A binder for this site on bacterial 2,3-bisphosphoglycerate-dependent phosphoglycerate mutase has to satisfy several kinds of chemistry at once. A strand offers backbone hydrogen bonds and hydrophobic side chains, while the neighbouring helices mix leucines with charged and polar groups, which are costly to bury without a partner.

The target sequence is: MRLLLLRHAKSDWGDDDLEDIDRPLNSRGKTAAMKMGRYLQQNGLLPNQIMCSTSQRTRETLSRVLQFLPQEAQIHLISDLYRQSEDDYTPLIRKYGGRAQNLMVIGHNPATEDTALSLTGTAAPEALADLEEKYPTAALSVLDFDIADWSELGPKTGHLERFVKPRDLKDEPD

The starting design, an 81-residue minibinder, is: MYVVHIPDDNIPNYVVKAFDEDGEVVVEVYDEDGDLVATLRLDIEDKKKRKRRIKRILKRIITVDLDINAVIELLEEIRKE

Co-folded model of the target and the binder:
Amino acid sequence: MRLLLLRHAKSDWGDDDLEDIDRPLNSRGKTAAMKMGRYLQQNGLLPNQIMCSTSQRTRETLSRVLQFLPQEAQIHLISDLYRQSEDDYTPLIRKYGGRAQNLMVIGHNPATEDTALSLTGTAAPEALADLEEKYPTAALSVLDFDIADWSELGPKTGHLERFVKPRDLKDEPD
Amino acid sequence: MYVVHIPDDNIPNYVVKAFDEDGEVVVEVYDEDGDLVATLRLDIEDKKKRKRRIKRILKRIITVDLDINAVIELLEEIRKE
């Protein structure tokens, strides 16, 4: 089974009257989300189930990524990915992941970063080094697991196949 | 078929289904009891245009307020476009 762990894209800070949960993407964040969507499509990293936080910035990240995905998917908008973003997402993935072969989770730090680190048992050297340094907005971890159901998910059981940062991707037209 | 679920203890749940059926884009909204409360049908001949339209509608549904009435109102706005 494969986990696609995506941190939301960059937020807009311009409206002091907004609650944090309602903060949208800024223009750079919108561009980064589209670049990651294009990357997923071009590399065959295609979720059939998506868990997304109920915050505006994660939903906007999802809506832009979705435009590039050729496959239909089950999409769950889960408030606990927002409310429990100080702890890794492993319990939530066990609860909602089911038998999805390609599961995407769109969430927040520190939980997103902590989940990737907690689950990584083996990794390509450059991918682990990058993950350990920083988990920037719109960055993606790809982890592979030898499991049949996400309820089986445990620490250090995954292989970090790649870690992708939006600034390392080309600005290609559509 | 795309299916959007809001499986949350803090907001009333609803389900949105979006699919291609017989040359139409179909969007269905179900309330927390599983009852169908709104339907949008758009006649679009070209299959690629239908797939693109489904994703554009989903973008709007996913980013509107997480309130079933906001989704129903959005479908009415789309019908008038």
């Amino acid at each position: 089974m494969r986990l696609l762990l995506l941190r939301h894209a960059k937020s807009d800070w311009g409206d002091d009257d907004l609650e944090d949960i309602d903060r949208p993407l800024n223009s750079r964040g919108k561009t980064a989300a589209m670049k990651m969507g294009r990357y997923l499509q071009q590399n065959g990293l295609l979720p059939n189930q998506i868990m997304c936080s109920t915050s505006q910035r994660t939903r906007e990240t999802l809506s832009r990524v979705l435009q590039f995905l050729p496959q239909e998917a089950q999409i769950h908008l889960i408030s606990d990915l927002y409310r429990q973003s100080e702890d890794d997402y492993t319990p939530l993935i066990r609860k909602y992941g089911g038998r999805a072969q390609n599961l995407m989770v769109i969430g927040h730090n520190p939980a997103t970063e902590d989940t990737a680190l907690s689950l990584t048992g083996t990794a390509a050297p450059e991918a682990l080094a990058d993950l350990e340094e920083k988990y920037p907005t719109a960055a993606l971890s790809v982890l592979d697991f030898d499991i049949a159901d996400w309820s089986e998910l445990g620490p250090k059981t995954g292989h970090l196949e790649r870690f992708v940062k939006p600034r390392d991707l080309k600005d290609e037209p559509d | 078929m795309y299916v959007v679920h809001i499986p949350d203890d803090n907001i009333p749940n609803y389900v949105v289904k979006a699919f291609d059926e017989d040359g139409e884009v179909v969007v269905e909204v179900y309330d927390e009891d599983g009852d169908l409360v709104a339907t949008l049908r758009l006649d679009i001949e070209d299959k690629k245009k239908r797939k693109r339209r489904i994703k554009r509608i989903l973008k709007r549904i996913i980013t509107v307020d997480l309130d079933i009435n906001a989704v129903i109102e959005l479908l009415e706005e789309i019908r008038k476009e």

The structures are modelled, and every effect on binding comes from a computed interface score rather than an experiment.

At the start, the binder's first strand pairs with the target's strand, with binder V3 and H5 making backbone hydrogen bonds to target A73, I75 and L77. The binder's first helix and the loop after it lie along the target from T54 to L69. All changes are to the binder, and each design is made from and compared with the best design so far.

## Design 1: I6L and L66S

Binder I6 rests on target L77, and binder L66 on target T54 and R59. Changing them to leucine and serine is expected to hurt greatly. The new leucine keeps its contact, but the serine finds no lasting partner, so lost nonpolar packing at position 66 is the likelier cause.

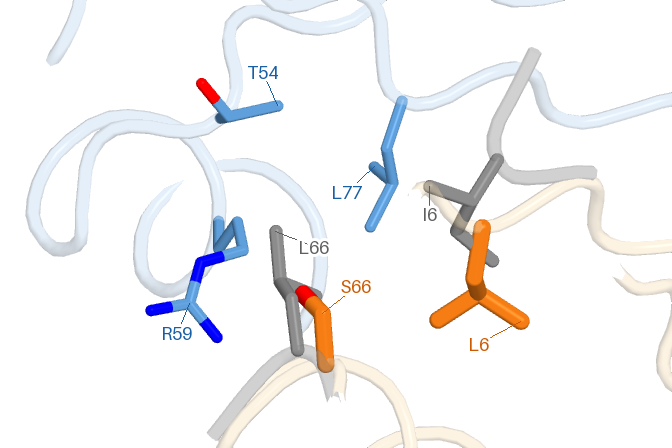
I6L and L66S near target T54, R59 and L77, with old side chains gray, new ones orange and target residues blue. Dashes in these pictures mark polar contacts in a single prediction; the description keeps to bonds found in a majority of the models.

## Design 2: I6M and V64Y

Binder I6 lies against target L77, while binder V64 hydrogen-bonds through its backbone to target R59. With methionine and tyrosine there, the score is essentially unchanged, and the starting design stays. Methionine only grazes target L77, suggesting that close packing here is dispensable. Tyrosine preserves the backbone bond, which requires no particular side chain.

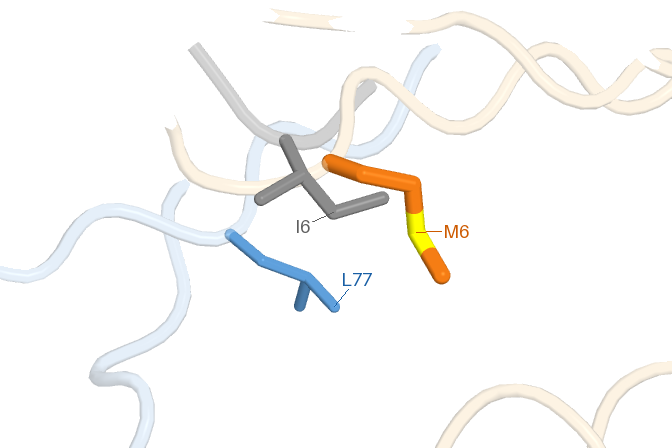
I6M beside target L77.

## Design 3: Y2A, V4A and I62V

Three side chains shrink: binder Y2, which contacts target Q71 and E72; binder V4, on target I75 and L77; and binder I62, on target R59 and L62. The result is far inferior by the score. Neither alanine holds a contact, and the binder adopts another pose, with the valine against target L62, S63 and L66. Trimming strand and helix together probably removes packing that positions the binder.

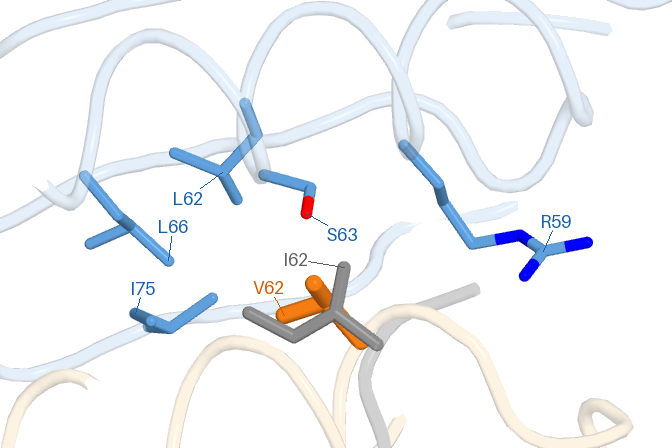
I62V among target R59, L62, S63, L66 and I75.

## Design 4: N10F, K55E and V64T

Binder N10 brushes target S79 and R83, and binder V64 bonds to target R59. In the helix, binder K55 lies on target Q67 and hydrogen-bonds to the target backbone at Q67 and L69. These changes are expected to hurt severely. Phenylalanine gains a backbone bond to target Y96 and threonine retains the one to R59, but glutamate scarcely reaches the target. Its inability to donate hydrogen bonds to backbone carbonyls may contribute.

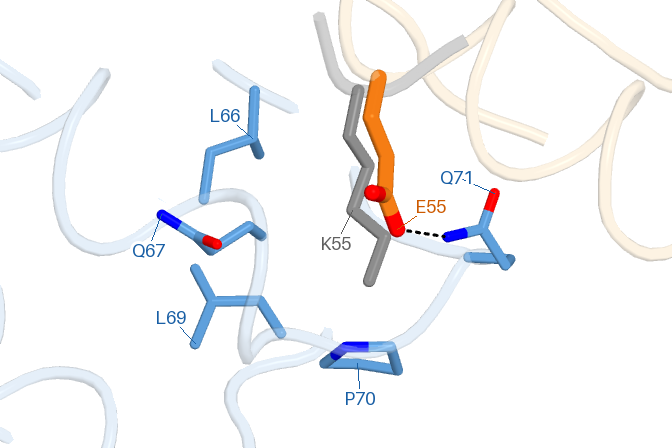
K55E near target Q67, L69 and Q71.

## Design 5: M1A and L66F

Binder M1 makes a backbone bond to target E72, and binder L66 covers target T54 and R59. By the score, the changed design is much inferior. Both sets of contacts survive, and phenylalanine also reaches target L77, although binder T63 loses its bond to target Q56. The ring may displace its neighbours, but the contacts do not explain so large a drop.

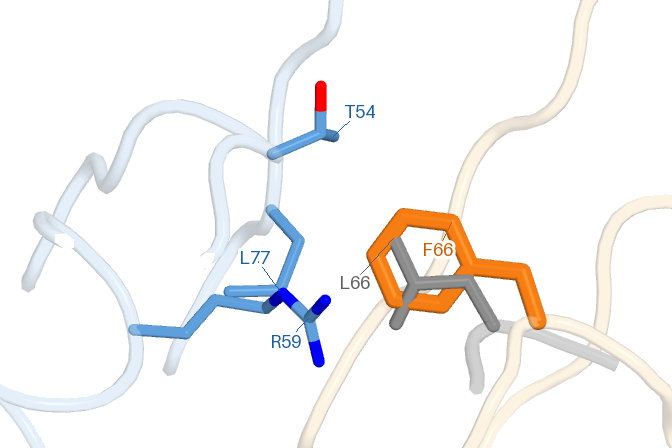
L66F with target T54, R59 and L77.

## Design 6: Y2N, V3G and K55R

Binder Y2 meets target Q71 and E72, binder V3 pairs with target A73 and I75, and binder K55 bonds to target Q67 and L69. Replacing all three is expected to hurt substantially. The pose changes, asparagine and glycine disengage, and arginine makes only glancing contact. Glycine's flexibility plausibly undermines the strand pairing, though its effect is not isolated.

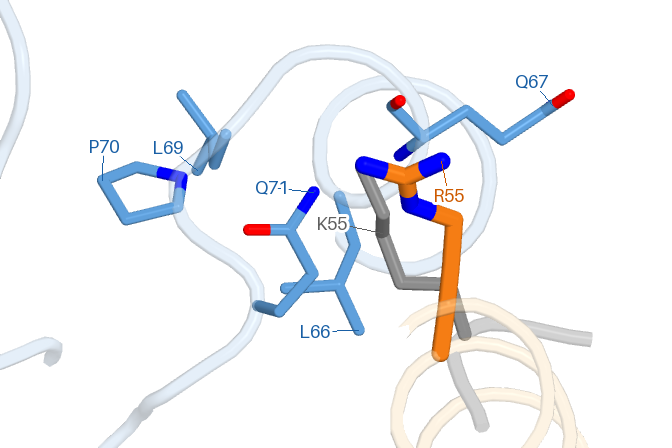
K55R beside target L66, Q67 and L69.

## Design 7: K55D and K59N

Two helix lysines change: binder K55, which bonds to the target backbone, and binder K59, which sits on target S63 near the like charge of target R64. This design is markedly inferior by the score. Asparagine hydrogen-bonds to target S63, but aspartate makes no persistent contact. As with glutamate, the loss of a donor at position 55 is a likely reason.

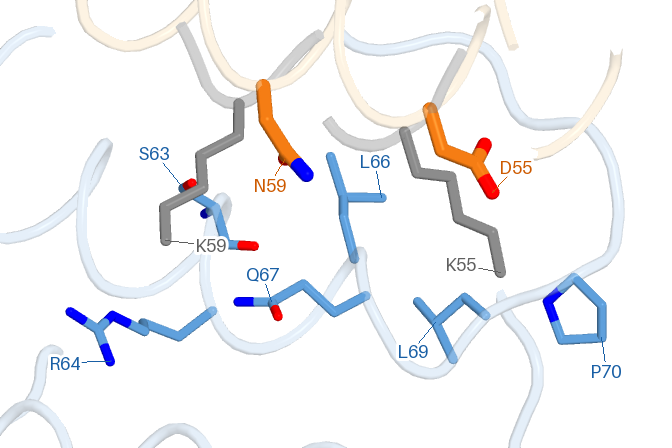
K55D and K59N facing target S63, R64, Q67 and L69.

## Design 8: N10Y, R56Q and L66N

Binder N10 lightly touches target S79 and R83, binder R56 skims target Q67, and binder L66 lies on target T54 and R59. Together, the changes are expected to hurt a great deal. Tyrosine settles against target R83, glutamine has no stable partner, and asparagine bonds to the backbone of target T54. That polar bond seems a poor substitute for leucine's packing.

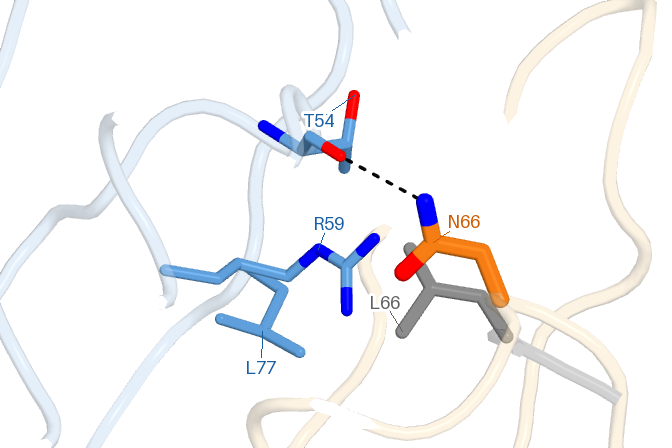
L66N near target T54, R59 and L77.

## Design 9: M1I, I6W and N10Y

Binder M1 bonds to target E72, binder I6 contacts target L77, and binder N10 is at the fringe of target S79 and R83. The score rates the new combination far inferior. Isoleucine trades the backbone bond for packing, tryptophan hardly meets target L77, and tyrosine holds no contact. The added bulk apparently finds no useful fit, but no single change can be blamed.

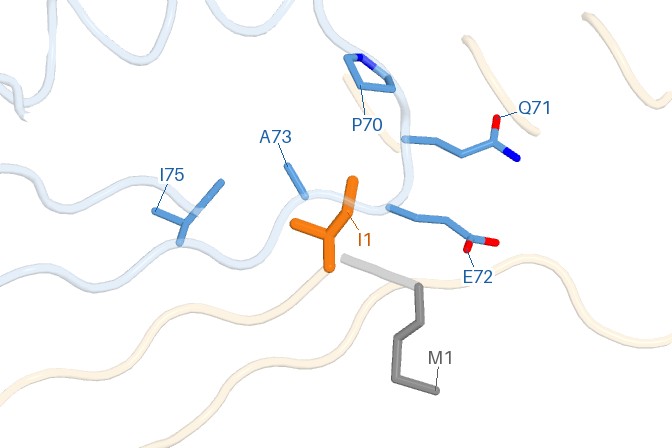
M1I near target Q71, E72 and A73, with the old binder laid onto the new pose.

## Design 10: K59F, I62G and V64T

Binder K59 touches target S63, binder I62 rests on target R59 and L62, and the backbones of binder I62 and V64 both bond to that arginine. The changes are expected to hurt badly. No reliable pose emerges, so new contacts cannot be assigned. Glycine removes a packing side chain and tends to destabilize helices, which offers one possible explanation.

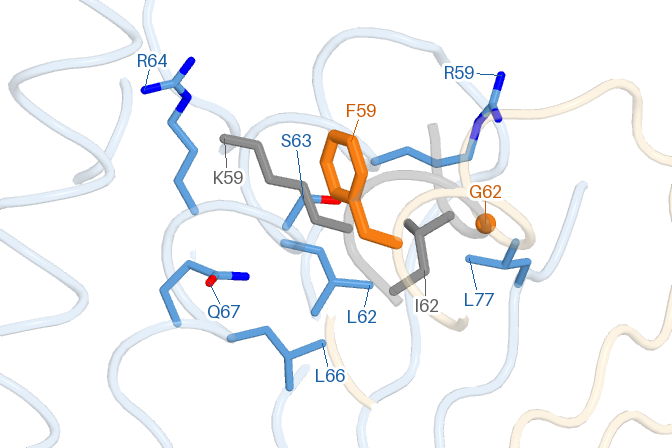
I62G and K59F with target R59, L62, S63 and R64.

## Design 11: H5W, R56Y and T63R

Binder H5 pairs with the target strand and lies on target H76, while binder R56 grazes target Q67. Binder T63 contacts target E60 and makes backbone bonds to target Q56 and R59. The outcome is greatly inferior by the score. Tryptophan keeps the histidine's contacts, and tyrosine has no steady ones. Arginine forms a salt bridge with target E60, but loses the bond to target Q56 and approaches target R64, where repulsion may offset the gain.

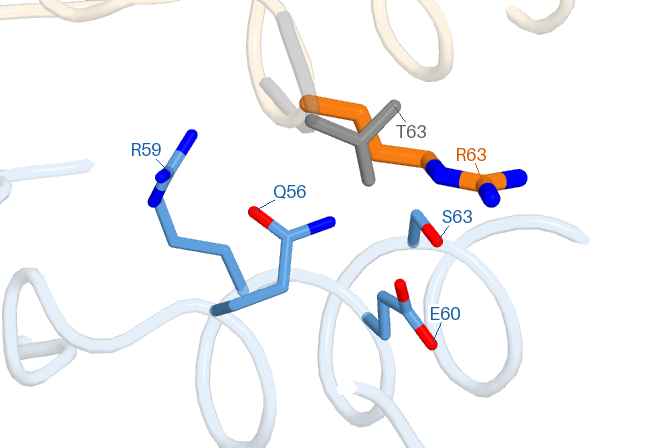
T63R among target Q56, R59, E60 and S63.

## Design 12: H5Y, Y14V and K59I

Binder H5 contacts target H76 and binder K59 contacts target S63, whereas binder Y14, in the second strand, has no regular target partner. This set is expected to hurt. The new tyrosine preserves the strand contacts, and isoleucine lies on target S63 and L66, but binder K55, L58 and T63 each lose a contact. Y14V might disturb the binder's own packing, although the cause remains unresolved.

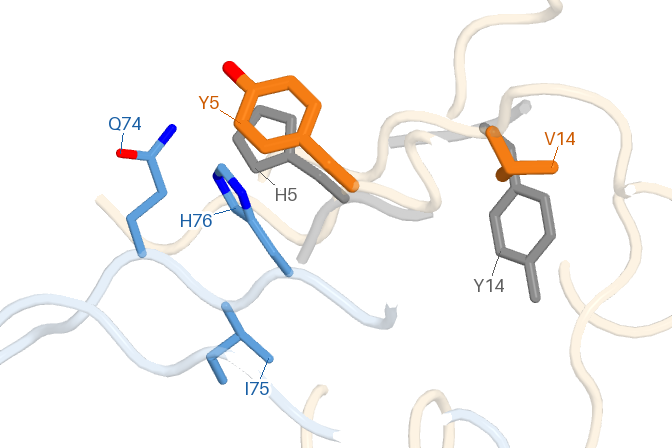
H5Y and Y14V with target Q74, I75 and H76.

## Design 13: H5Y and P7D

Binder H5 and P7 both lie against target H76, but only H5 joins the backbone pairing. The changed design is superior by the score and becomes the best design so far.

Tyrosine keeps the histidine's contacts. Aspartate makes backbone bonds to target L77 and S79, and both touches and hydrogen-bonds to target Y96. Nearby, binder D9 gains a backbone bond to target S79 and a salt bridge with target R83, though it also nears target D80. Proline lacks an amide hydrogen, so replacing it probably lets the pairing extend. A contribution from H5Y cannot be excluded.

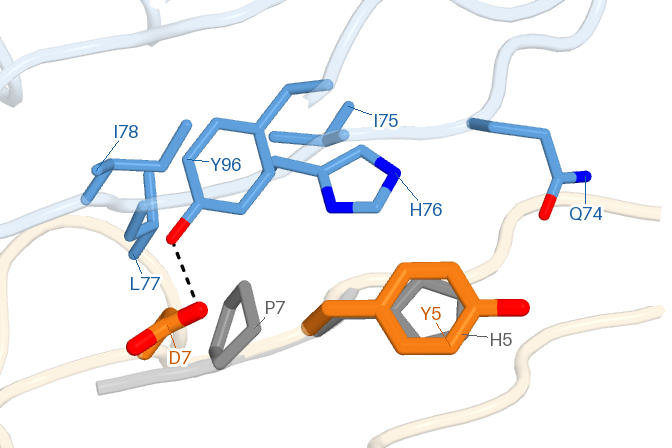
H5Y and P7D along target H76, L77, I78 and Y96.

## Design 14: D9E and R56Y

Binder D9 now sits by target S79, D80 and R83, and binder R56 still brushes target Q67. Glutamate and tyrosine together are expected neither to help nor to hurt, and are not retained. Glutamate adds packing against target R83, while tyrosine has no lasting contact. The longer acid presumably leaves the balance of attraction and repulsion much as it was.

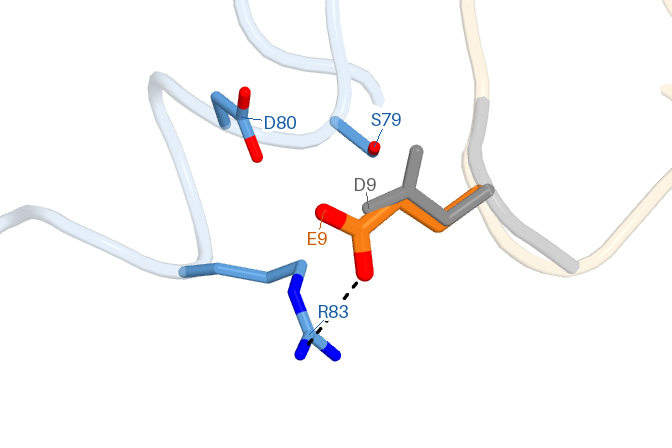
D9E beside target S79, D80 and R83.

## Design 15: Y2N, V4L and K59T

Binder Y2 contacts target Q71 and E72, binder V4 covers target I75 and L77, and binder K59 touches target S63 and Q67. The score remains about level, so the changes are not carried forward. Asparagine lies on target E72 and bonds to the backbone of target A73, leucine keeps the valine's partners, and threonine meets target S63 and L66. These positions seem to tolerate substitutes that stay engaged.

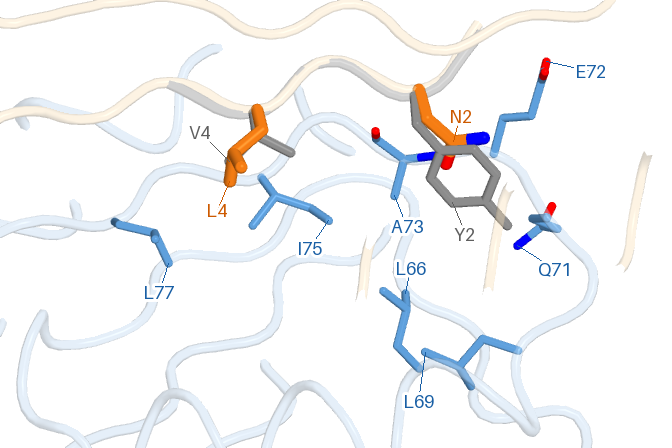
Y2N and V4L near target E72, A73, I75 and L77.

## Design 16: Y5H, D7P and T63V

Binder Y5, on target H76, and binder D7, bonded to target L77, S79 and Y96, revert to their original identities. Binder T63, which contacts target Q56 and E60, becomes valine. This is expected to hurt sharply. Histidine keeps its pairing and valine still meets target E60, but proline only skims the strand, and binder D9 loses its bond to target S79. This supports the value of extended pairing, though T63V may share responsibility.

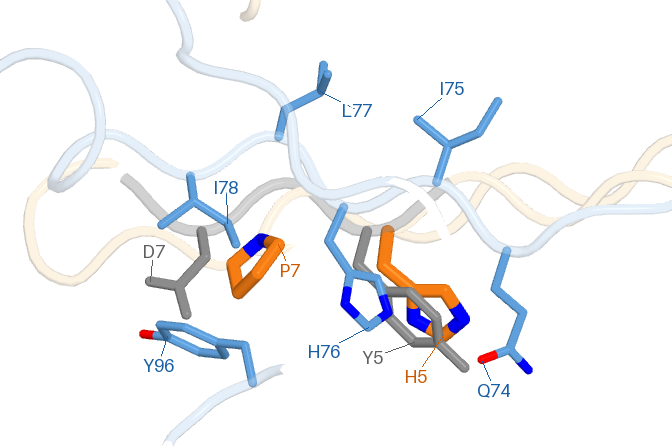
Y5H and D7P along target H76, L77, I78 and Y96.

## Design 17: V4M and K55W

Binder V4 lies over target I75 and L77, and binder K55 bonds to the target backbone at Q67 and L69. The variant is inferior by the score. Methionine retains the packing, while tryptophan rests on target L66 and Q67 and bonds to the backbone of target S63 instead. The ring probably cannot replace lysine's bonding to the target loop.

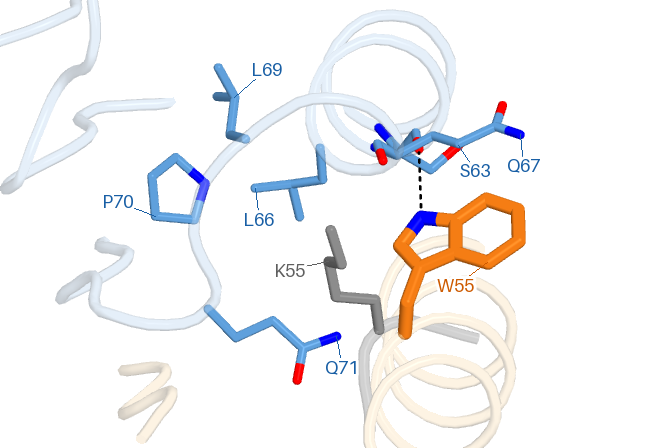
K55W among target S63, L66, Q67 and L69.

## Design 18: D9S, K59I and V64G

Binder D9 bonds to target S79 and R83 but is close to acidic target D80. Binder K59 touches target S63 and Q67 near basic target R64, and binder V64 makes a backbone bond to target R59. The three changes are expected to help, and all are kept.

Serine hydrogen-bonds to target S79 and R83, isoleucine stays on target S63, and glycine preserves the backbone bond. Binder L66 also reaches target L77. Relief of two like-charge approaches is a plausible reason, but the changes are not separated, and K59I also appears in the inferior design 12.

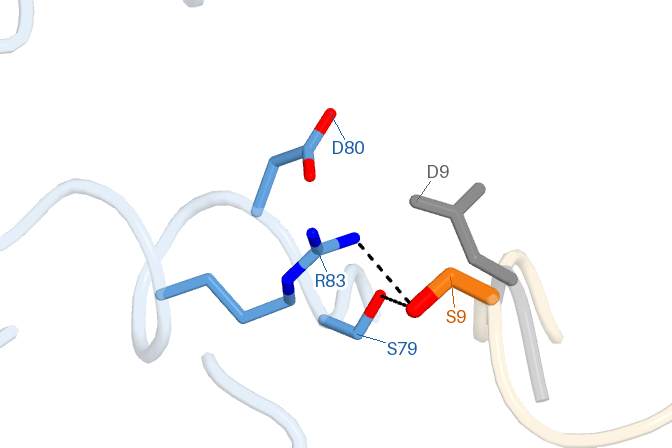
D9S beside target S79, D80 and R83.

## What the predictions favor

Design 18 is the best overall and is far superior to the start by the score. It carries H5Y, P7D, D9S, K59I and V64G.

Its sequence is: MYVVYIDDSNIPNYVVKAFDEDGEVVVEVYDEDGDLVATLRLDIEDKKKRKRRIKRILIRIITGDLDINAVIELLEEIRKE

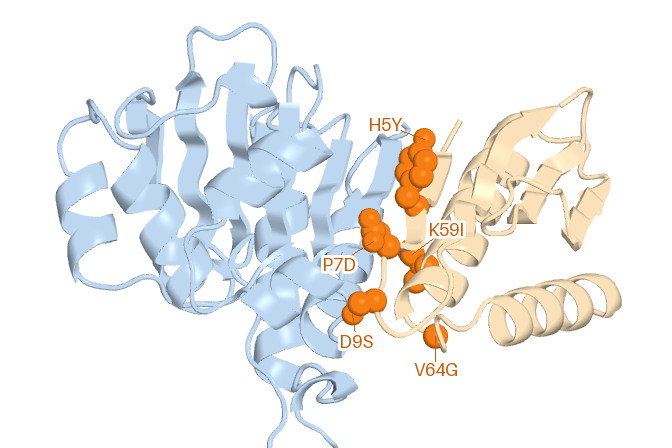
The final complex, with the target pale blue, the binder pale orange and side chains that differ from the start as orange spheres.

The predictions favor a binder strand whose positions 3, 5 and 7 pair with the target from A73 to S79. On the binder, this goes with a hydrophobic side chain at 4, an aromatic ring at 5, and an aspartate at 7 that reaches target Y96. A small, neutral hydrogen-bonding residue at binder position 9 appears to suit the mixed charges of target D80 and R83.

Along the binder's helix and following loop, they favor lysine at 55 to bond to the target backbone, isoleucine at 62 and leucine at 66 to pack around target R59, and threonine at 63. Binder position 59 can be uncharged, and position 64 makes its contact through the backbone. The choices to avoid, all judged from combined changes, are proline at 7, glycine at 3 or 62, an acid at 55, arginine at 63, and polar or aromatic replacements at 66.